Client: This site on a CN hydrolase domain-containing protein from Helicobacter mixes hydrophobic side chains with acidic and basic ones and the polar backbone of its strands. How does a binder cover the greasy parts while satisfying the polar groups beside them? My starting point is an 81-residue minibinder.

Target: MRIELYQQDTLALNDSRLALFCHKLQRGTLVALPEYTLNPFFTILRTQKMSDTLAHSSAQLKLLENLASKHHIHFIAPIIIKARGTLYKQLVYISPESKKHIYYTQQRLIEYEYWDEAAYFGNPQPKSIKTPSIFMLGECKIAMLFGFEIHFDEIWCKLKAQGVDIVIMPCANTFDSANRWRELCKMRALLNGCAILRVNRVGSCKVDSEQWDFYGDSLIAMPDGTILDHLGDTQERLSITLTRAQITHIAKEWGFRKVFD

Starting binder: FDEVEELLDDLDPEEKEPLAAEYLSPEQGASYRSATADGGTSQPAEIERNRLVRALKRELRKRVESGSLTIEEARRRARRR

A model of the two together, with the target as the first chain:
Amino acid sequence: MRIELYQQDTLALNDSRLALFCHKLQRGTLVALPEYTLNPFFTILRTQKMSDTLAHSSAQLKLLENLASKHHIHFIAPIIIKARGTLYKQLVYISPESKKHIYYTQQRLIEYEYWDEAAYFGNPQPKSIKTPSIFMLGECKIAMLFGFEIHFDEIWCKLKAQGVDIVIMPCANTFDSANRWRELCKMRALLNGCAILRVNRVGSCKVDSEQWDFYGDSLIAMPDGTILDHLGDTQERLSITLTRAQITHIAKEWGFRKVFD
Amino acid sequence: FDEVEELLDDLDPEEKEPLAAEYLSPEQGASYRSATADGGTSQPAEIERNRLVRALKRELRKRVESGSLTIEEARRRARRR
Repeated sequence: MRIELYQQDTLALNDSRLALFCHKLQRGTLVALPEYTLNPFFTILRTQKMSDTLAHSSAQLKLLENLASKHHIHFIAPIIIKARGTLYKQLVYISPESKKHIYYTQQRLIEYEYWDEAAYFGNPQPKSIKTPSIFMLGECKIAMLFGFEIHFDEIWCKLKAQGVDIVIMPCANTFDSANRWRELCKMRALLNGCAILRVNRVGSCKVDSEQWDFYGDSLIAMPDGTILDHLGDTQERLSITLTRAQITHIAKEWGFRKVFD
Repeated sequence: FDEVEELLDDLDPEEKEPLAAEYLSPEQGASYRSATADGGTSQPAEIERNRLVRALKRELRKRVESGSLTIEEARRRARRR
């Protein structure tokens, strides 16, 4: 299965980069986009009308649907939808072979005073974690997860119980945190016997006197706790072919993929 | 917008070899040639080729931004006889 981690800054609706990128891809490729690439970063979103944000996100989704159909490619992408009179922060899986998408609503949101997504987005945060959305592609069982959710043990218990092979994890990681995130990805991959593909954005966002710098470092963590490849801090793509046989073979060496009744 | 990204996306792996030889270190240029020689079908060869293409993009961006290289000059260099 061919996978592309498309490490970018925010892509405007009229930006030809995504279409040009898709034109060169092999049919059946899965493209993963970071958080806040199809919509502005959180600090900018807070300054916009809800209706404008929703219209923009809907137009981005339609663009992805057209590109998926035109080039016969799959997407995992961030979207924002309206639900219960508010904004829901979601991931979407788009298949070129189906008009029905698979959605995942983020279950644990950032609540820091300087970055309070839970106060802005109306996502339910259930007392008991629900299993993240899972789909099959290229014999692999794939889950999609938001970067912040890596911290919550119950999510990983759910994913492991489902026999997930690959976790695609869109991120918007910032500040001096790259080493911490690498260690989290390596250990979660080892302990759960899966590959983790972290796709982080790049670029800067400045609102008032606050500046947010996103450092990229998109990576592939393998079931043995190693990083197979990683990007730098610029607009780049990480291209890889993974198979279920490769993932399960590596996971068997340590045996942590095993589930006890 | 990034003209270097567009240039390199338009080139086949073999067409990038003259650019790697010119703008990367001699060691990196040799590594690119080696990683491309077998069609780049093994996973280690694919990863190494992709790392070297990323390094090439960074080097070309610096030269284009400084004005010491144009996209057309880079394209002509990639066109070997």

Consultant: We can judge each mutation against the current lead, meaning the best design so far. Every structure and binding effect here is a model's prediction, not an experimental finding.

Client: Take R51V, in the binder's fourth helix. R51 forms a salt bridge with target D229 and a hydrogen bond to the backbone of target L228.

Consultant: Predicted affinity falls, and the variant has no reliable placement on the target. Valine is short and uncharged, so the likely cause is that it can replace neither polar interaction.

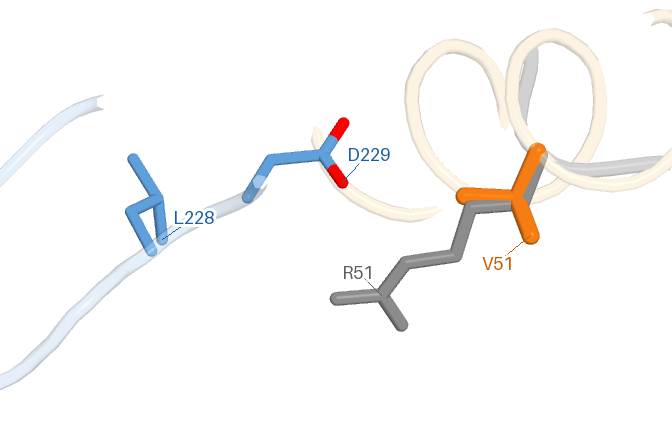
R51V overlaid on the earlier pose, with the old side chain gray, the new one orange, and target L228 and D229 blue. These views use one predicted model apiece and draw its polar contacts as dashes; the text follows the consensus of the predictions, so the two can differ.

Client: What about E5H, in the first helix? Binder E5 has no consistent contact with the target in the starting design.

Consultant: That is a predicted loss, so the starting design remains the current lead. The variant's binding position is uncertain. A negative charge is removed, but the contacts do not explain the result.

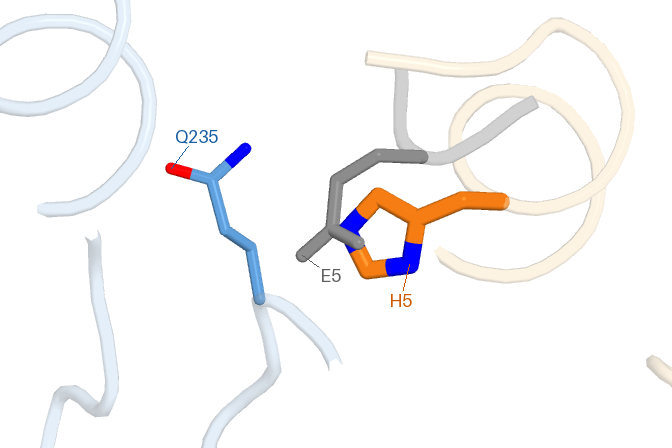
E5H, shown with target Q235.

Client: In the fourth helix, I47 rests against target L228, D229 and I240. How does I47V fare?

Consultant: It gives a large predicted gain and becomes the current lead. Valine keeps L228 and D229 but gives up I240. Meanwhile, binder Q43 gains contact with target L228, and binder E46 reaches target I240 and hydrogen-bonds to the backbone of T241. Trimming one carbon may let the helix settle so that its neighbors fit better.

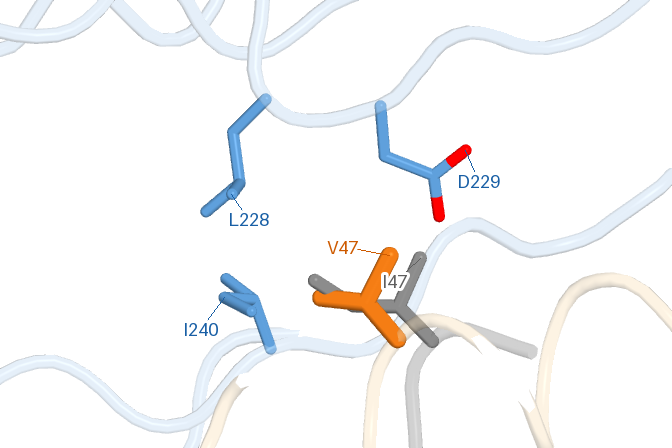
I47V, with target L228, D229 and I240.

Client: With V47 carried forward, suppose we make R51Y, replacing the arginine that holds target D229 and the L228 backbone.

Consultant: This variant is predicted to bind much more weakly, and no dependable complex emerges. Tyrosine is large and can donate a hydrogen bond, yet like valine it lacks a positive charge. Together, the two variants suggest that this spot needs arginine's charge and reach.

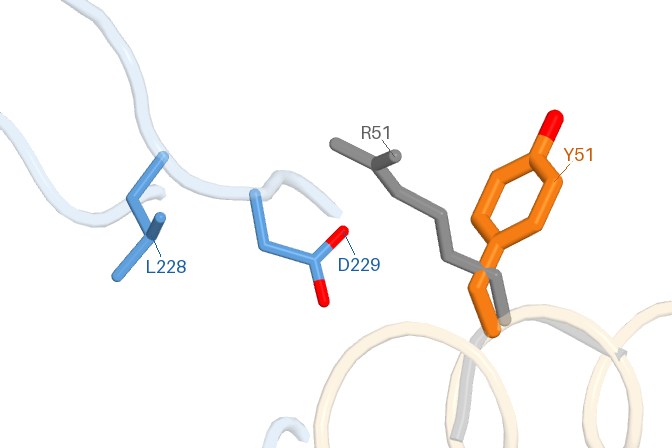
R51Y overlaid on the earlier pose, beside target L228 and D229.

Client: Binder Q43, also in the fourth helix, lies against target L228 and I240 and hydrogen-bonds to Q246 and the T241 backbone. What does Q43F do?

Consultant: It lowers predicted affinity. The ring contacts target L228, I240, L242 and Q246, but the hydrogen bonds are gone. Presumably a rigid, bulky ring does not fit this patch well enough to repay their loss.

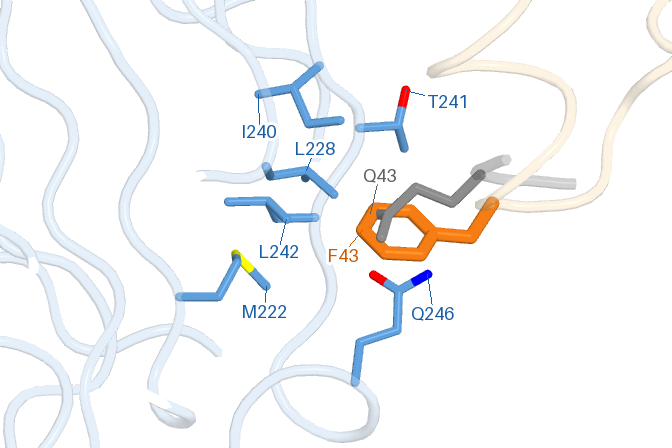
Q43F among target M222, L228, I240, T241, L242 and Q246.

Client: And E46D? Binder E46 makes a salt bridge with target R2, sits against I240 and T241, and hydrogen-bonds to both the backbone and side chain of T241.

Consultant: The predicted loss is large, and the binder cannot be placed with confidence. Aspartate keeps the charge but is one methylene shorter, which probably leaves it unable to serve R2 and T241 together.

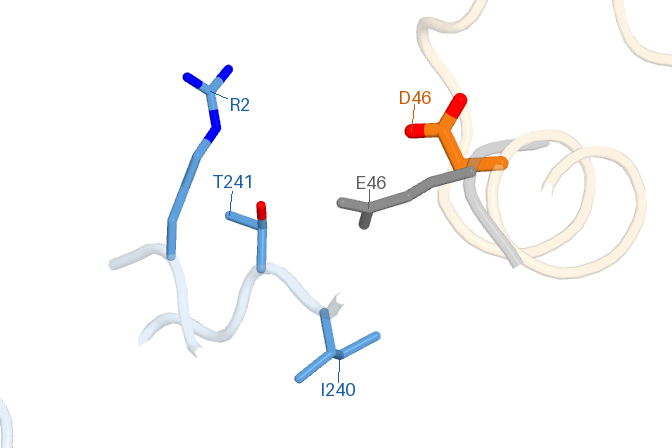
E46D, with target R2, I240 and T241.

Client: In the loop at the binder's N-terminus, F1 touches target L20. What happens with F1Y?

Consultant: Predicted affinity rises sharply, and this variant is now the current lead. Tyrosine lies against R17, L20 and F21 on a target helix. Its hydroxyl may make the ring better suited to a partly exposed surface that is both polar and greasy, although no specific hydrogen bond appears.

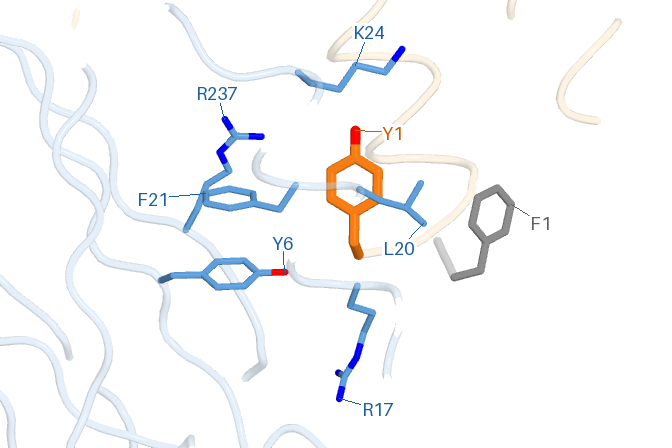
F1Y, with the old binder overlaid on the new pose, near target Y6, R17, L20, F21, K24 and R237.

Client: So we carry Y1 and V47. In the first helix, D10 forms a salt bridge with target K24. What about D10R?

Consultant: Predicted affinity drops steeply, leaving no trustworthy binding arrangement. Reversing the charge removes a partner for K24 and would put a positive group beside it, so repulsion is a likely contributor.

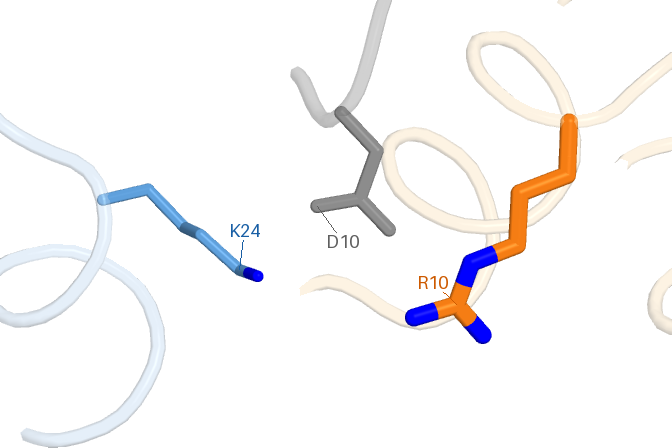
D10R overlaid on the earlier pose, beside target K24.

Client: In the current lead, binder E5 pairs with target R237 but also sits near the like-charged E236. How does E5M compare?

Consultant: It is predicted to bind more weakly. Methionine only grazes target Q235 and E236. Binder K57 gains a hydrogen bond to the Q235 backbone, but the R237 salt bridge goes, and binder Y1 loses its hold on target R17, L20 and F21. Those losses seem to outweigh any relief from repulsion.

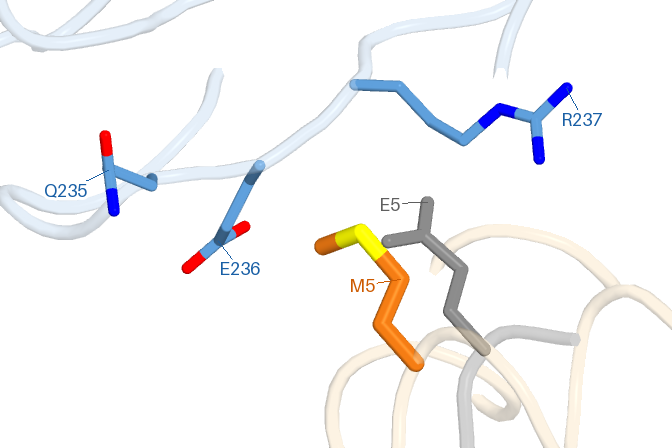
E5M, with target Q235, E236 and R237.

Client: Back in the fourth helix, R54 forms a salt bridge with target D229 and leans on L231 and E236. What is the effect of R54K?

Consultant: A large predicted loss, with no well-defined complex. Lysine preserves the charge, so charge alone appears insufficient. Arginine's longer reach and flat guanidinium group may be what let it pair with D229 while touching the surrounding surface.

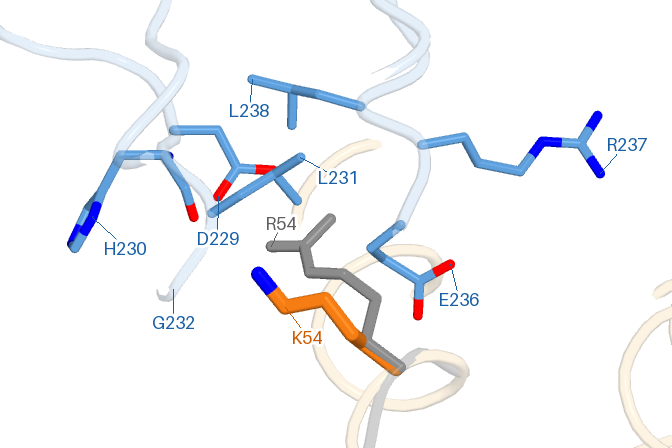
R54K overlaid on the earlier pose, among target residues including D229, L231 and E236.

Client: Binder E6, in the first helix, just brushes target K24. What does E6D give?

Consultant: Predicted affinity falls. Aspartate does form a salt bridge with K24, but binder Y1 loses contact with target R17 and F21. The shorter side chain may shift this end of the binder as it makes the pair, costing more than the pair is worth.

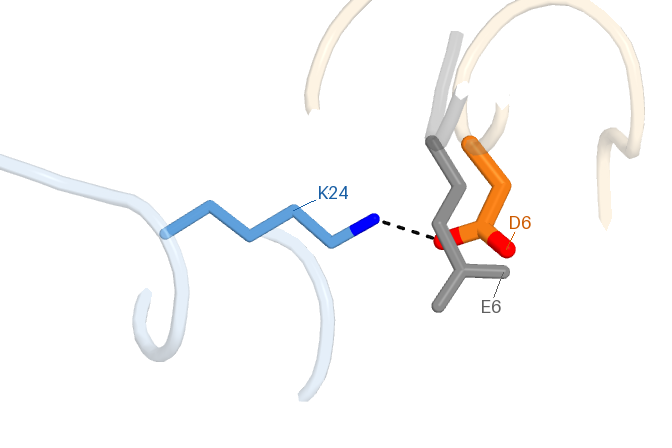
E6D, shown with target K24.

Client: And E6M, replacing that same lightly engaged glutamate?

Consultant: Predicted binding is essentially unchanged, so the current lead stays. Methionine finds no lasting target contact. Binder E5 loses its salt bridge with target R237, while binder K57 is no longer near that arginine's like charge. These effects may roughly cancel.

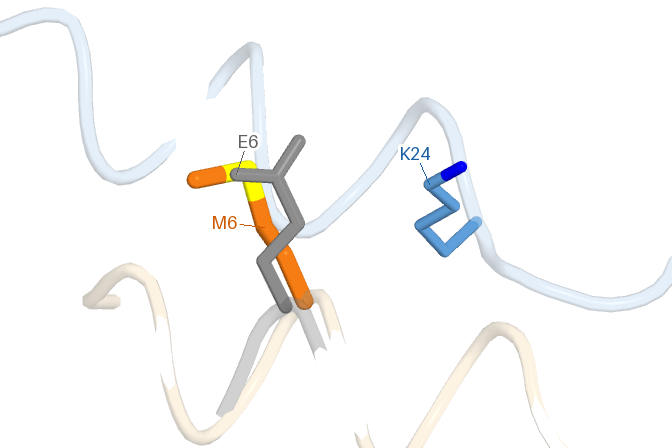
E6M, shown with target K24.

Client: Consider Q43L. The binder's glutamine still touches target L228 and I240, with hydrogen bonds to Q246 and the T241 backbone.

Consultant: This variant is predicted to bind more tightly and becomes the current lead. Leucine nestles against target L228, I240 and L242. It gives up the same hydrogen bonds as phenylalanine, so shape probably separates them, with the smaller, branched side chain fitting this aliphatic patch better. The comparison is imperfect, because only the leucine variant includes Y1.

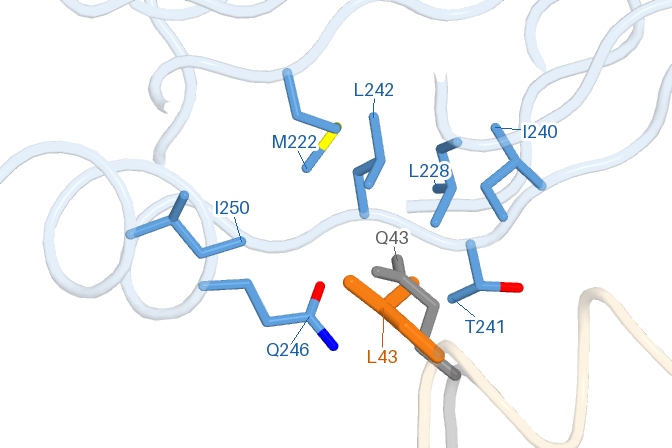
Q43L among target residues including L228, I240, T241, L242 and Q246.

Client: With L43 now nearby, what does E46D do? Binder E46 still pairs with target R2, contacts I240 and T241, and hydrogen-bonds to T241 and its backbone.

Consultant: It brings a predicted loss here too. Aspartate only skims I240 and T241, without the salt bridge or hydrogen bonds. Target E236 also loses its contact with binder R54 and its salt bridge with binder K57, though the like-charged binder E5 is no longer close to it. Both backgrounds point to glutamate's length as important.

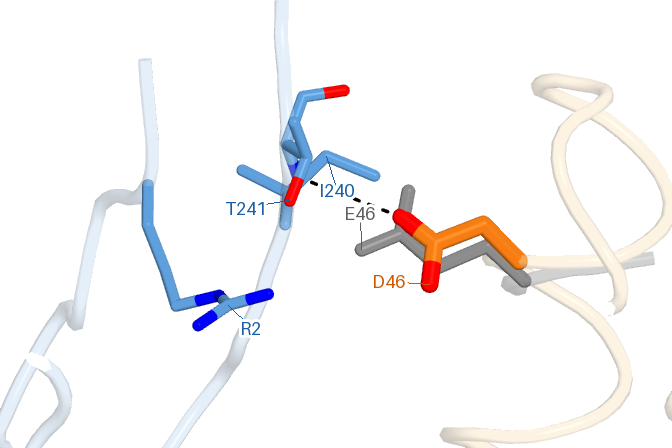
E46D in the L43 binder, with target R2, I240 and T241.

Client: Which design comes out best overall?

Consultant: The one combining F1Y, Q43L and I47V. It shows a large predicted gain over the start, and its interface is modelled with confidence.

Final binder: YDEVEELLDDLDPEEKEPLAAEYLSPEQGASYRSATADGGTSLPAEVERNRLVRALKRELRKRVESGSLTIEEARRRARRR

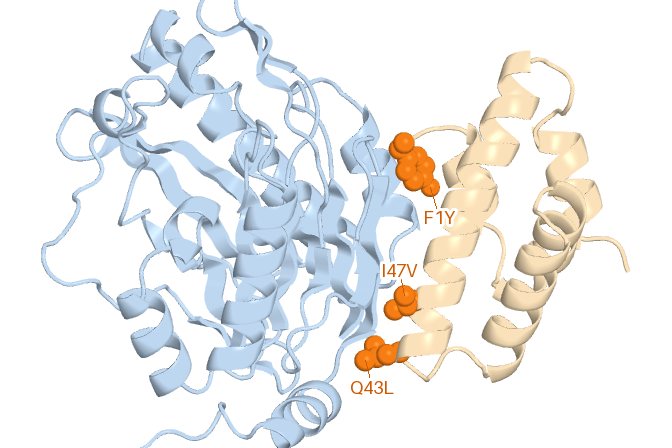
The whole final complex, with the target pale blue, the binder pale orange, and the side chains changed by F1Y, Q43L and I47V as orange spheres.

Client: What does this target want from a binder, then?

Consultant: The predictions favor a helix that lays modest aliphatic side chains on the target's strands: leucine at binder position 43 against L228, I240 and L242, and valine at 47 against L228 and D229. Around them, they favor long charged residues, with binder E46 reaching target R2 and T241, and binder R51 and R54 pairing with target D229. Binder N50 bonds to the target's S239 backbone and binder K57 pairs with target E236, though no variant tests either.

Near the binder's N-terminus, they favor tyrosine at position 1 against target R17, L20 and F21. The binder's acidic E5, the untested D9 and D10 face target R237 and K24, while position 6 tolerates methionine.

They disfavor phenylalanine at 43, a shorter acid at 46, valine or tyrosine at 51, lysine at 54, a positive charge at 10, and histidine or methionine at 5. They also argue against buying a new polar contact at the cost of the packing around binder Y1.